# Designing a minibinder against a YopX domain protein

The target is a YopX protein domain-containing protein from Chlamydiia, possibly a single domain of it: MNITHYTGYFHDGTLLKIDHRDNRIVFTLESAEVDPLEIGDKSILSQSNTLFGKLHLNEIKSIKVDPQPCKKMLCKTHDSGEILDLEVSSGKIFLLISWADYPPKPETNDVSSIEIEAEHIYWENMPSAKGYKFRR

The starting design is a 68-residue minibinder: MKILEELYDIISHEKEKVKQELLENVQYMRENGDDSKKSRKKLRKLKIQLKRYFSMLQFIKKKMKKNQ

Predicted complex (target, then binder):
């Protein structure tokens, strides 16, 4: 599945998890609900009619957060992350995330822009996931 | 069909302007250590506006597909 044809469905979607180890990053993402009639191949959608899966970045060349070079491991520190924009091209991604925390934590309005260059970028589509158990 | 395509292009251009302004605001806040209420209010307004433009673009694209 070529994710570059589907990135438009990820606005209003969710960043569920960031796994950053060594020279690899994996983002667990879920799109907003997709009308199955628009997608052509309904088998790529989860039971909730979302695109759910993992965006794999291997052999990281650079990471920029809020266009500053980032030397730290990326991690998800907020209760939720809403995807405002997702762009994927050969060797580069751009991810714009609106962070939120839930009570009893104070409300946040933080936004992060994340740009990553990597040698290999591919999407692991997970339409057979049993919903809530894979969203963690 | 031509009208929908023109509208999509106009809204897409406006969306890119808001996105760029949002990125500039985030960069300014980071570079200057600015966590002021004024800057955070501006960030919230830009975020809301960006989401509205994305919703408009999704709606227009759906209408274009129905009219084929």
């Amino acid at each position: 599945m070529n994710i570059t044809h589907y990135t438009g469905y990820f606005h209003d979607g969710t960043l569920l998890k960031i796994d950053h180890r060594d020279n690899r990053i994996v983002f667990t993402l879920e799109s907003a609900e997709v009308d199955p009639l628009e997608i052509g191949d309904k088998s790529i959608l989860s039971q909730s009619n979302t695109l759910f899966g993992k965006l794999h970045l291997n052999e990281i060349k650079s990471i920029k957060v809020d266009p500053q070079p980032c030397k730290k491991m990326l991690c998800k520190t907020h209760d939720s992350g809403e995807i405002l924009d997702l762009e994927v091209s050969s060797g580069k991604i751009f991810l714009l995330i609106s962070w939120a925390d839930y009570p009893p934590k104070p409300e946040t309005n933080d936004v992060s822009s994340i740009e990553i260059e990597a040698e290999h970028i591919y999407w692991e589509n997970m339409p057979s996931a049993k919903g809530y158990k894979f969203r963690r | 069909m031509k009208i929908l395509e023109e509208l999509y292009d106009i809204i897409s251009h406006e969306k890119e302007k808001v996105k760029q302004e949002l990125l500039e605001n985030v960069q300014y806040m980071r570079e200057n250590g600015d966590d002021s209420k004024k800057s955070r209010k501006k960030l919230r307004k830009l975020k809301i506006q960006l989401k509205r433009y994305f919703s408009m673009l999704q709606f227009i694209k759906k209408k274009m597909k129905k009219n084929q």

The site lies largely on the target's strands, where hydrophobic Leu84, Phe94, Leu96 and Val111 sit near acidic Asp85 and Glu87. Target loops add His11, Asp66, Pro67, Asn109 and Asp110. The binder lays two helices across this surface.

None of these binders has been made or assayed; all structures and outcomes are computed. Each mutant is compared with the working design, the best so far. Residues belong to the binder unless marked as the target's.

## 1. Phe54Leu + Gln58Asn

On helix 2, Phe54 rests against target His11 and Asp85, and Gln58 hydrogen-bonds to that histidine. What do smaller side chains do here?

Result: Predicted binding is improved, and this becomes the working design. Leu54 keeps both contacts, Asn58 bonds to the backbone of target Gly8, and Lys15 gains salt bridges to target Asp85 and Glu87. The smaller pair may let the helices settle differently.

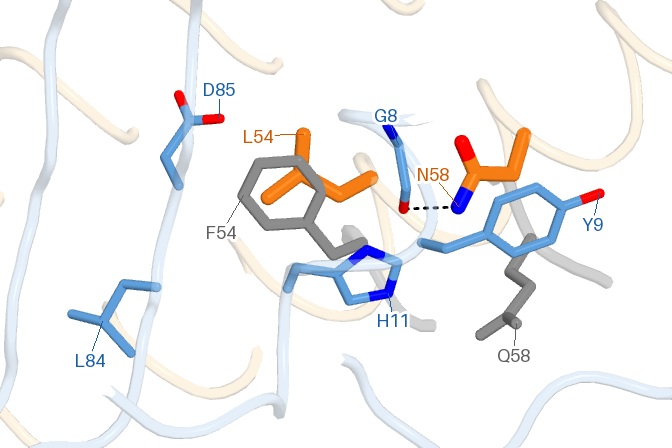
Phe54Leu + Gln58Asn near target Gly8, His11 and Asp85, with old side chains gray, new ones orange and target residues blue. Each close-up shows one of several predicted models, with close polar atoms joined by dashes; the discussion ignores those that don't recur across predictions.

## 2. Lys19Arg + Ser55Asp

Lys19, on helix 1, pairs with target Asp85 and Glu87 and touches target Phe94; Ser55, on helix 2, hydrogen-bonds to target His11. How do arginine and aspartate compare?

Result: The mutant ranks far better, and both replacements carry forward. Those contacts persist, and Arg19 also reaches target Leu96. Its broad guanidinium group may suit acids bordering a hydrophobic patch, though either replacement could contribute.

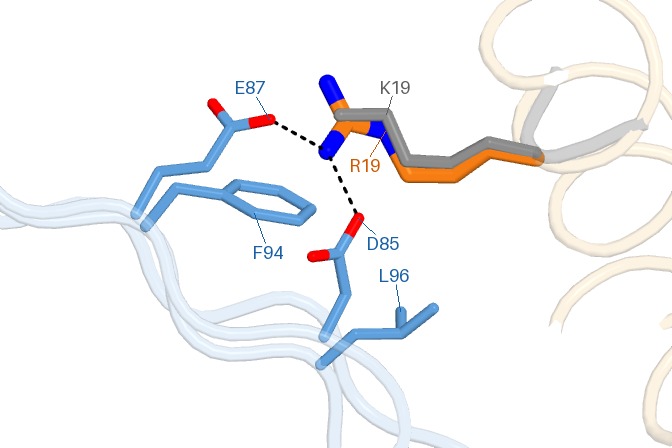
Lys19Arg with target Asp85, Glu87, Phe94 and Leu96.

## 3. Asp35Asn

Loop residue Asp35 hydrogen-bonds to target Asn109. Does its charge matter?

Result: Predicted binding is essentially unchanged, so the working design stays. Asn35 only grazes target Asn109, suggesting that the bond contributes little.

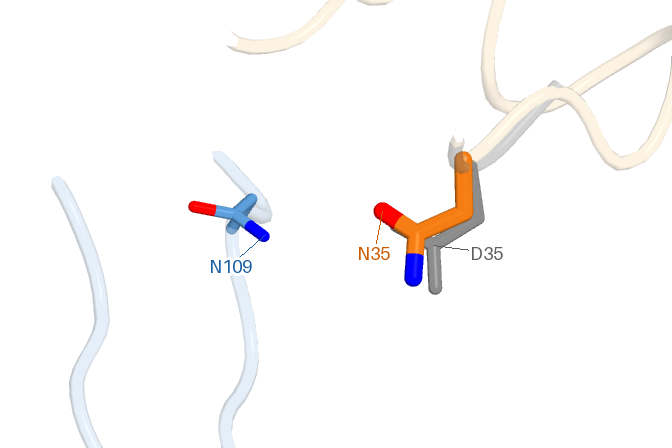
Asp35Asn beside target Asn109.

## 4. Arg19Gln + Val26Met

Arg19 bridges target Asp85 and Glu87, while Val26, further along helix 1, meets target Val111. What follows from glutamine and methionine?

Result: The modelled interface deteriorates sharply. Met26 adds contact with target Asp110, but Gln19 retains only target Leu96, and Lys15 and Arg30 each lose a salt bridge. Lost charge pairing is a likely cause.

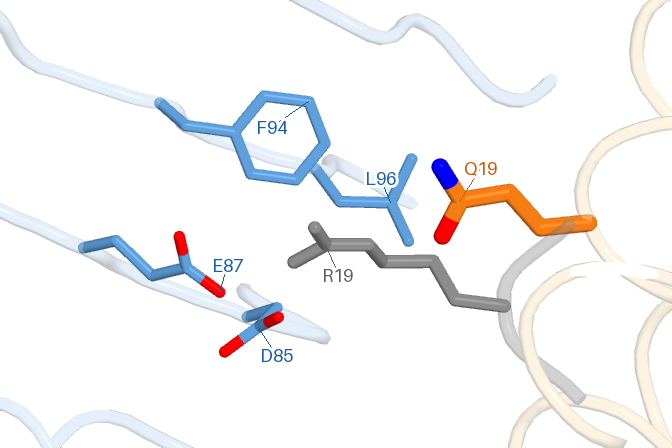
Arg19Gln with target Asp85, Glu87, Phe94 and Leu96.

## 5. Lys15Ile + Val26Phe

On helix 1, Lys15 pairs with target Asp85 and Glu87, and Val26 touches target Val111. How does a more hydrophobic pair fare?

Result: It ranks far worse, with no reliable placement on the target. Lost charge or added bulk could be responsible, but there are no dependable contacts to inspect.

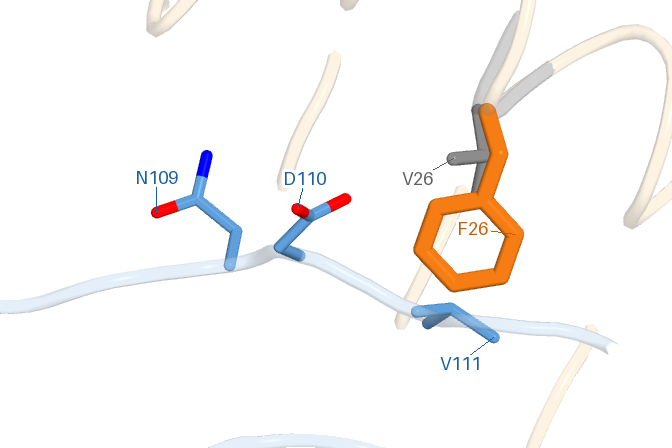
Val26Phe, overlaid on the earlier pose, near target Asn109, Asp110 and Val111.

## 6. Lys47Met

Lys47, on helix 2, lies against target Leu84 and hydrogen-bonds to target Ser98. What does an uncharged chain of similar length do?

Result: Predicted binding is greatly reduced. Met47 touches target Leu84 and Val111 but loses the hydrogen bond, while Arg40 and Leu43 leave target Asn109. Lysine's charged tip appears to matter.

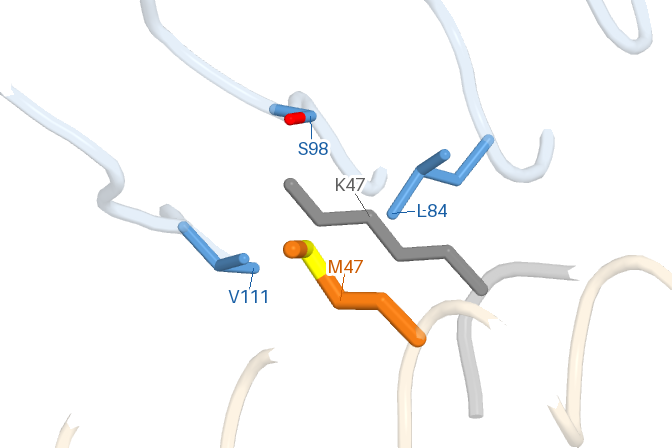
Lys47Met among target Leu84, Ser98 and Val111.

## 7. Lys15Glu + Glu16Tyr

Lys15 attracts target Asp85 and Glu87, whereas neighbouring Glu16 puts a like charge near the latter. What if one charge is reversed and the other removed?

Result: The mutant ranks far worse and cannot be positioned with confidence. Repulsion at Glu15 plausibly outweighs any relief at position 16.

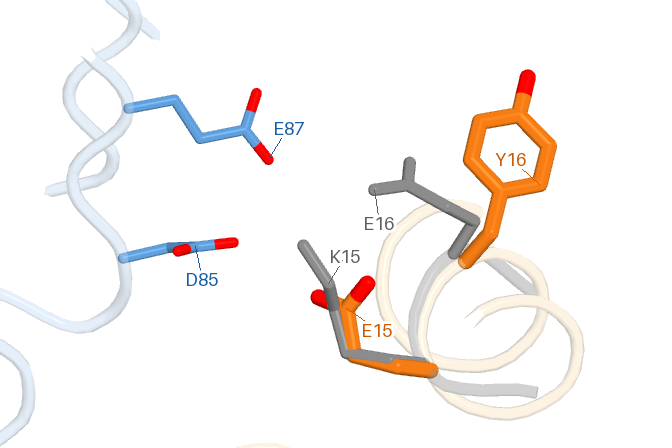
Lys15Glu + Glu16Tyr, overlaid on the earlier pose, near target Asp85 and Glu87.

## 8. Arg19Ser + Lys47Arg

Arg19 engages target Asp85 and Glu87; Lys47 contacts target Leu84 and Ser98. What happens with serine at one and arginine at the other?

Result: The pair is predicted to diminish binding greatly. Arg47 keeps its predecessor's contacts and adds a salt bridge to target Glu82, but Ser19 loses both acids and scarcely reaches the hydrophobic patch. That loss probably dominates.

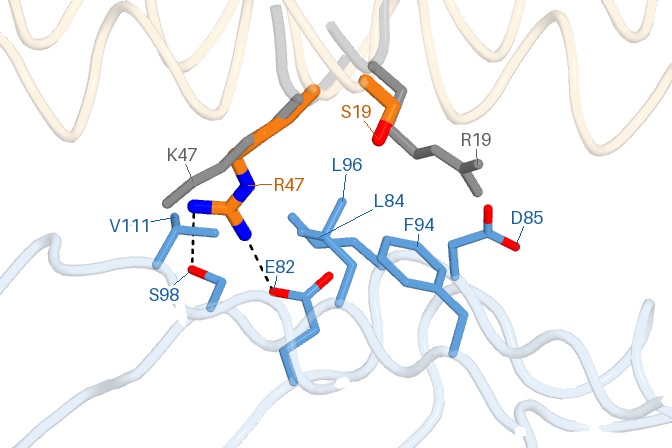
Arg19Ser + Lys47Arg with target Glu82, Leu84, Asp85, Phe94, Leu96 and Ser98.

## 9. Leu50Trp

Leu50, on helix 2, only brushes target Leu84 and Leu96. What does a larger side chain bring?

Result: The modelled interface deteriorates markedly. Trp50 meets target Leu84 and hydrogen-bonds to target Ser98, but the binder sits differently, perhaps because the ring cannot fit the earlier arrangement.

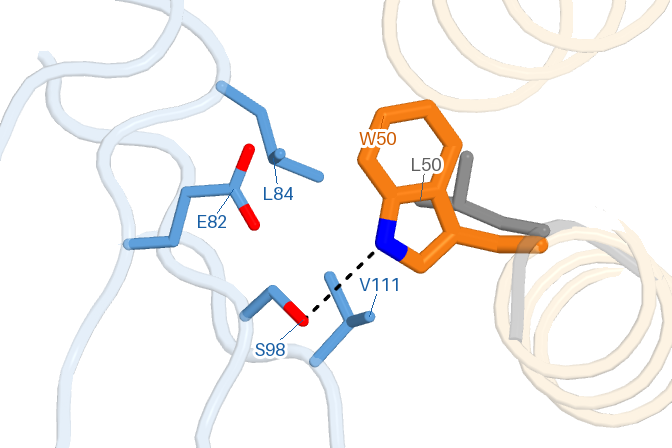
Leu50Trp, with the old binder overlaid on the new pose, near target Leu84 and Ser98.

## 10. Arg19Tyr + Lys47Phe

Besides their polar bonds, Arg19 lies on target Phe94 and Leu96, and Lys47 on target Leu84. Do aromatic rings suit these positions?

Result: The mutant ranks far worse, and no trustworthy bound arrangement emerges. Rings presumably cannot stand in for the two charged tips.

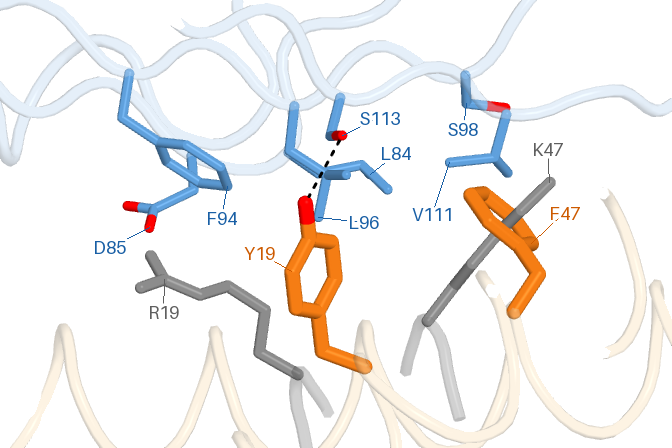
Arg19Tyr + Lys47Phe with target Leu84, Asp85, Phe94, Leu96 and Ser98.

## 11. Lys62His

Late in helix 2, Lys62 forms a salt bridge with target Glu38. How does histidine compare?

Result: Predicted binding is about the same, and Lys62 stays. His62 hardly reaches the acid, so this bridge seems dispensable.

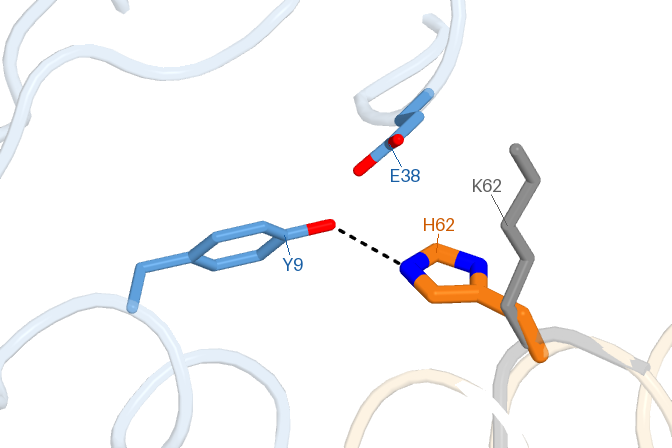
Lys62His near target Tyr9 and Glu38.

## 12. Arg30Gln

Arg30, on helix 1, pairs with target Asp66 and Asp110 and bonds to the backbone of target Val111. Can a neutral amide serve?

Result: Predicted binding is reduced. Gln30 makes only a hydrogen bond to target Asp110, probably lacking the reach and charge to join both acidic loops.

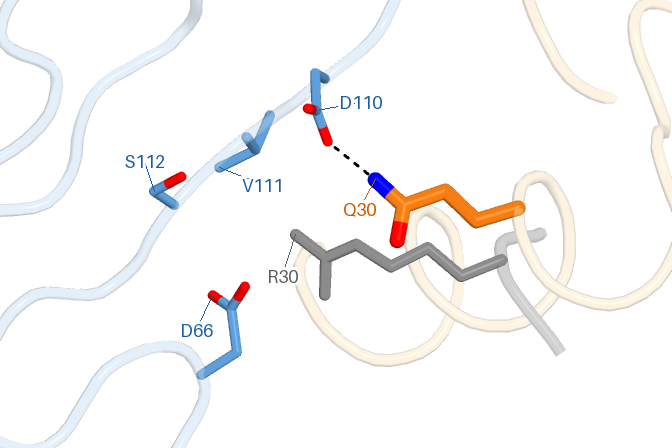
Arg30Gln with target Asp66, Asp110 and Val111.

## 13. Arg19Gln

Arg19 spans target Asp85, Glu87, Phe94 and Leu96. What does glutamine do on its own?

Result: The mutant ranks worse. Gln19 keeps the hydrophobic contacts but neither salt bridge, pointing to charge. The steeper fall in mutant 4 suggests that Val26Met adds a cost there.

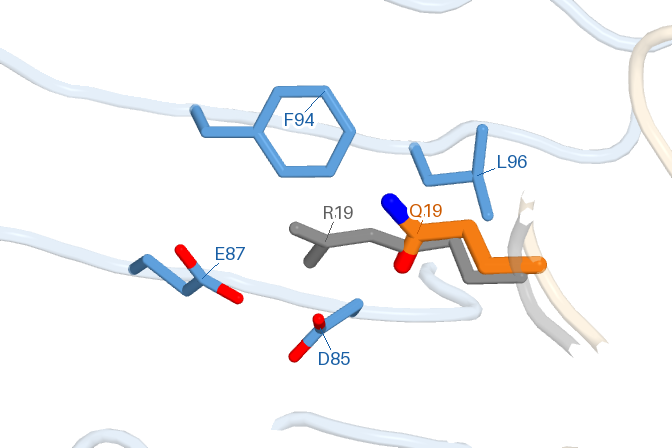
Arg19Gln beside target Asp85, Glu87, Phe94 and Leu96.

## 14. Glu16Asp + Val26Thr

Glu16 sits near target Glu87, and Val26 against target Val111. What comes of a shorter acid and a polar counterpart of valine?

Result: Predicted binding is effectively unchanged, and neither replacement is kept. Both contacts persist, probably because Asp16 preserves the charge and Thr26 the branched shape.

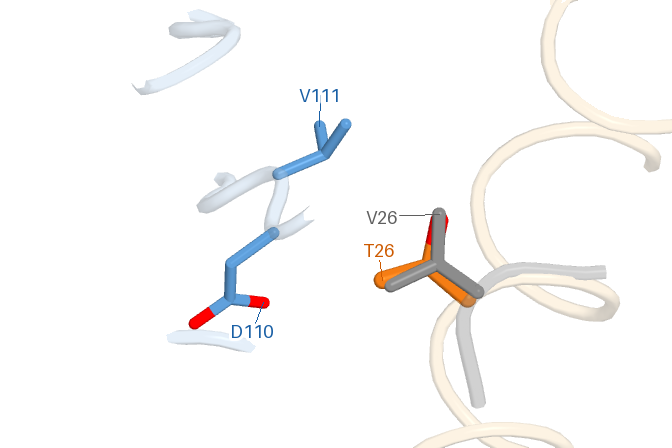
Val26Thr beside target Asp110 and Val111.

## 15. Leu23Met

In the working design, Leu23 of helix 1 touches target Leu96. What does an unbranched side chain change?

Result: The replacement is predicted to boost binding and joins the working design. Met23 trades that contact for target Pro67, Phe94 and Ser113. Its length and flexibility likely let it fit among them.

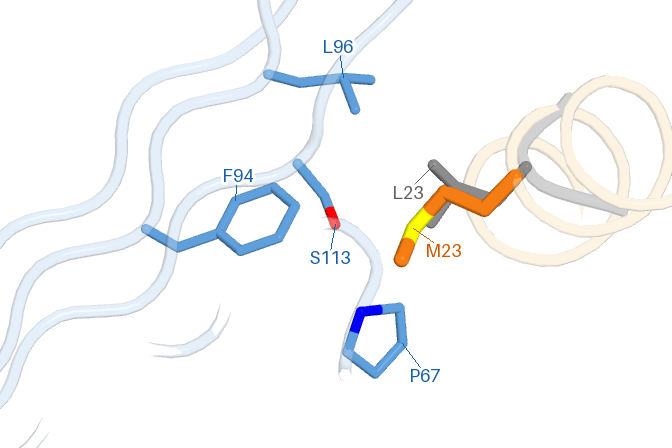
Leu23Met among target Pro67, Phe94, Leu96 and Ser113.

## 16. Arg19Gln + Leu54Phe

Arg19 pairs with target Asp85 and Glu87; Leu54 rests on target His11 and Asp85. How does glutamine combine with the original phenylalanine?

Result: Predicted binding is strongly reduced. Gln19 holds only target Leu96, while Phe54 keeps leucine's partners. The drop exceeds that of mutant 13, hinting that leucine fits better, although Met23 is now present too.

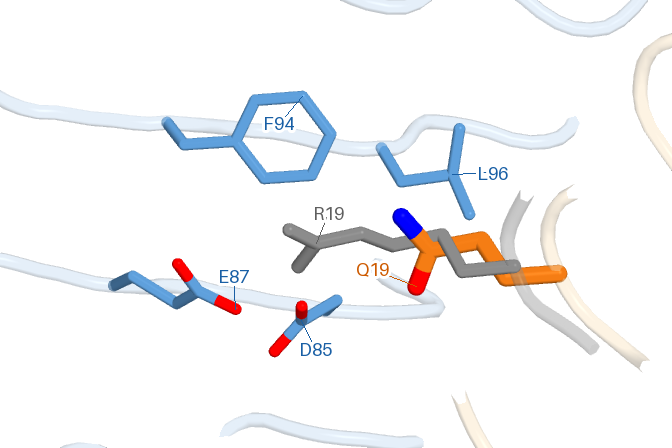
Arg19Gln near target Asp85, Glu87, Phe94 and Leu96.

## 17. Ile48Lys + Lys62Ile

On helix 2, Ile48 has no lasting target contact, and Lys62 pairs with target Glu38. What if they swap side chains?

Result: The ranking holds about level, and the working design stands. Lys48 finds no steady partner, Ile62 touches the acid without a salt bridge, and Asn58 loses its hydrogen bond. Neither lost bond appears decisive.

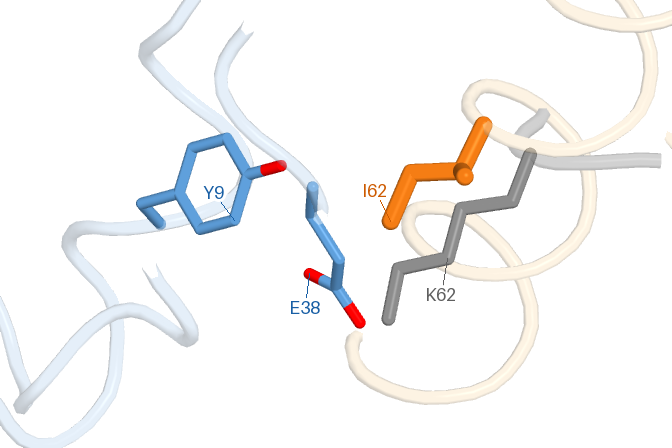
Lys62Ile near target Tyr9 and Glu38.

## 18. Arg19Glu + Asp55Ser

Arg19 faces target Asp85 and Glu87; Asp55 bonds to target His11 near the like charge of target Asp12. What does relocating the acid do?

Result: The mutant ranks far worse, and its placement is uncertain. Repulsion between Glu19 and the target's acids is the likely reason.

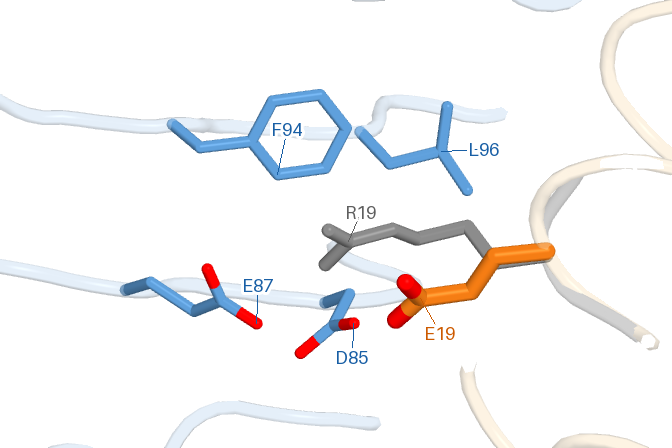
Arg19Glu, overlaid on the earlier pose, with target Asp85, Glu87, Phe94 and Leu96.

## 19. Leu22Ile + Leu43Phe

Leu22, on helix 1, contacts target Val111; Leu43, on helix 2, contacts target Asn109. How do other hydrophobic shapes fare?

Result: The modelled interface deteriorates substantially. Ile22 nearly loses target Val111, while Phe43 touches both target residues. These modest shifts do not explain so large a drop.

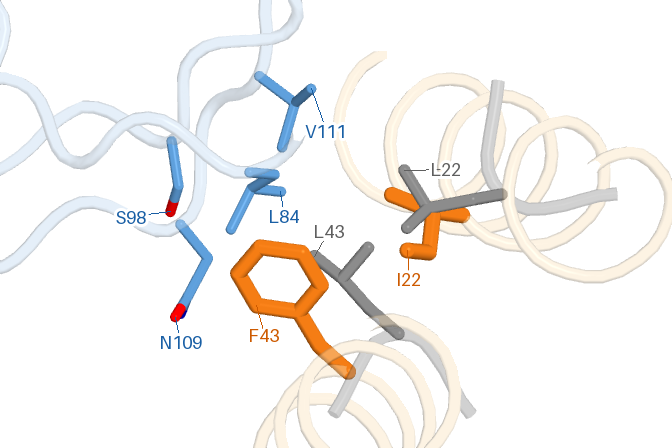
Leu22Ile + Leu43Phe with target Leu84, Ser98, Asn109 and Val111.

## What the target wants from a binder

The best design carries Lys19Arg + Leu23Met + Phe54Leu + Ser55Asp + Gln58Asn, ranks far better than the start, and has a confidently predicted interface: MKILEELYDIISHEKEKVRQELMENVQYMRENGDDSKKSRKKLRKLKIQLKRYLDMLNFIKKKMKKNQ

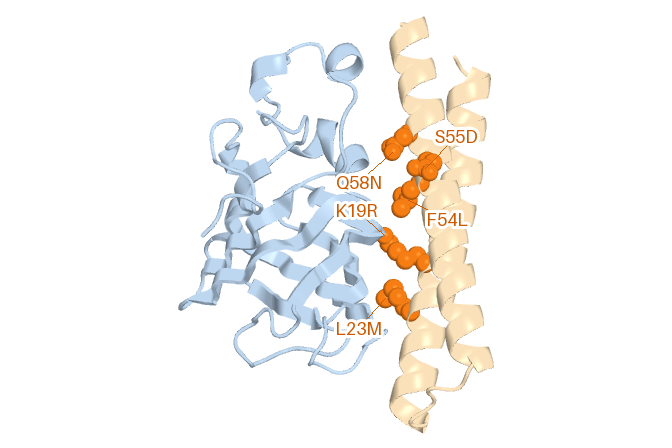
The final complex, with the target pale blue, the binder pale orange and side chains that differ from the start as orange spheres.

The predictions favor long, positive side chains along helix 1: Lys15 and Arg19 facing target Asp85 and Glu87, and Arg30 between target Asp66 and Asp110. They also favor flexible Met23 against target Pro67 and Phe94. On helix 2, they prefer lysine to methionine at position 47, beside target Ser98. Leu54, Asp55 and Asn58 suit the area around target His11 and Gly8, though none is assessed alone.

Positions 35 and 62 tolerate the replacements tried, as does position 26 when it stays small and branched. The predictions argue against neutral or acidic residues at 19 and, from paired replacements only, at 15. They also disfavor tryptophan at 50 and the combination of isoleucine at 22 with phenylalanine at 43.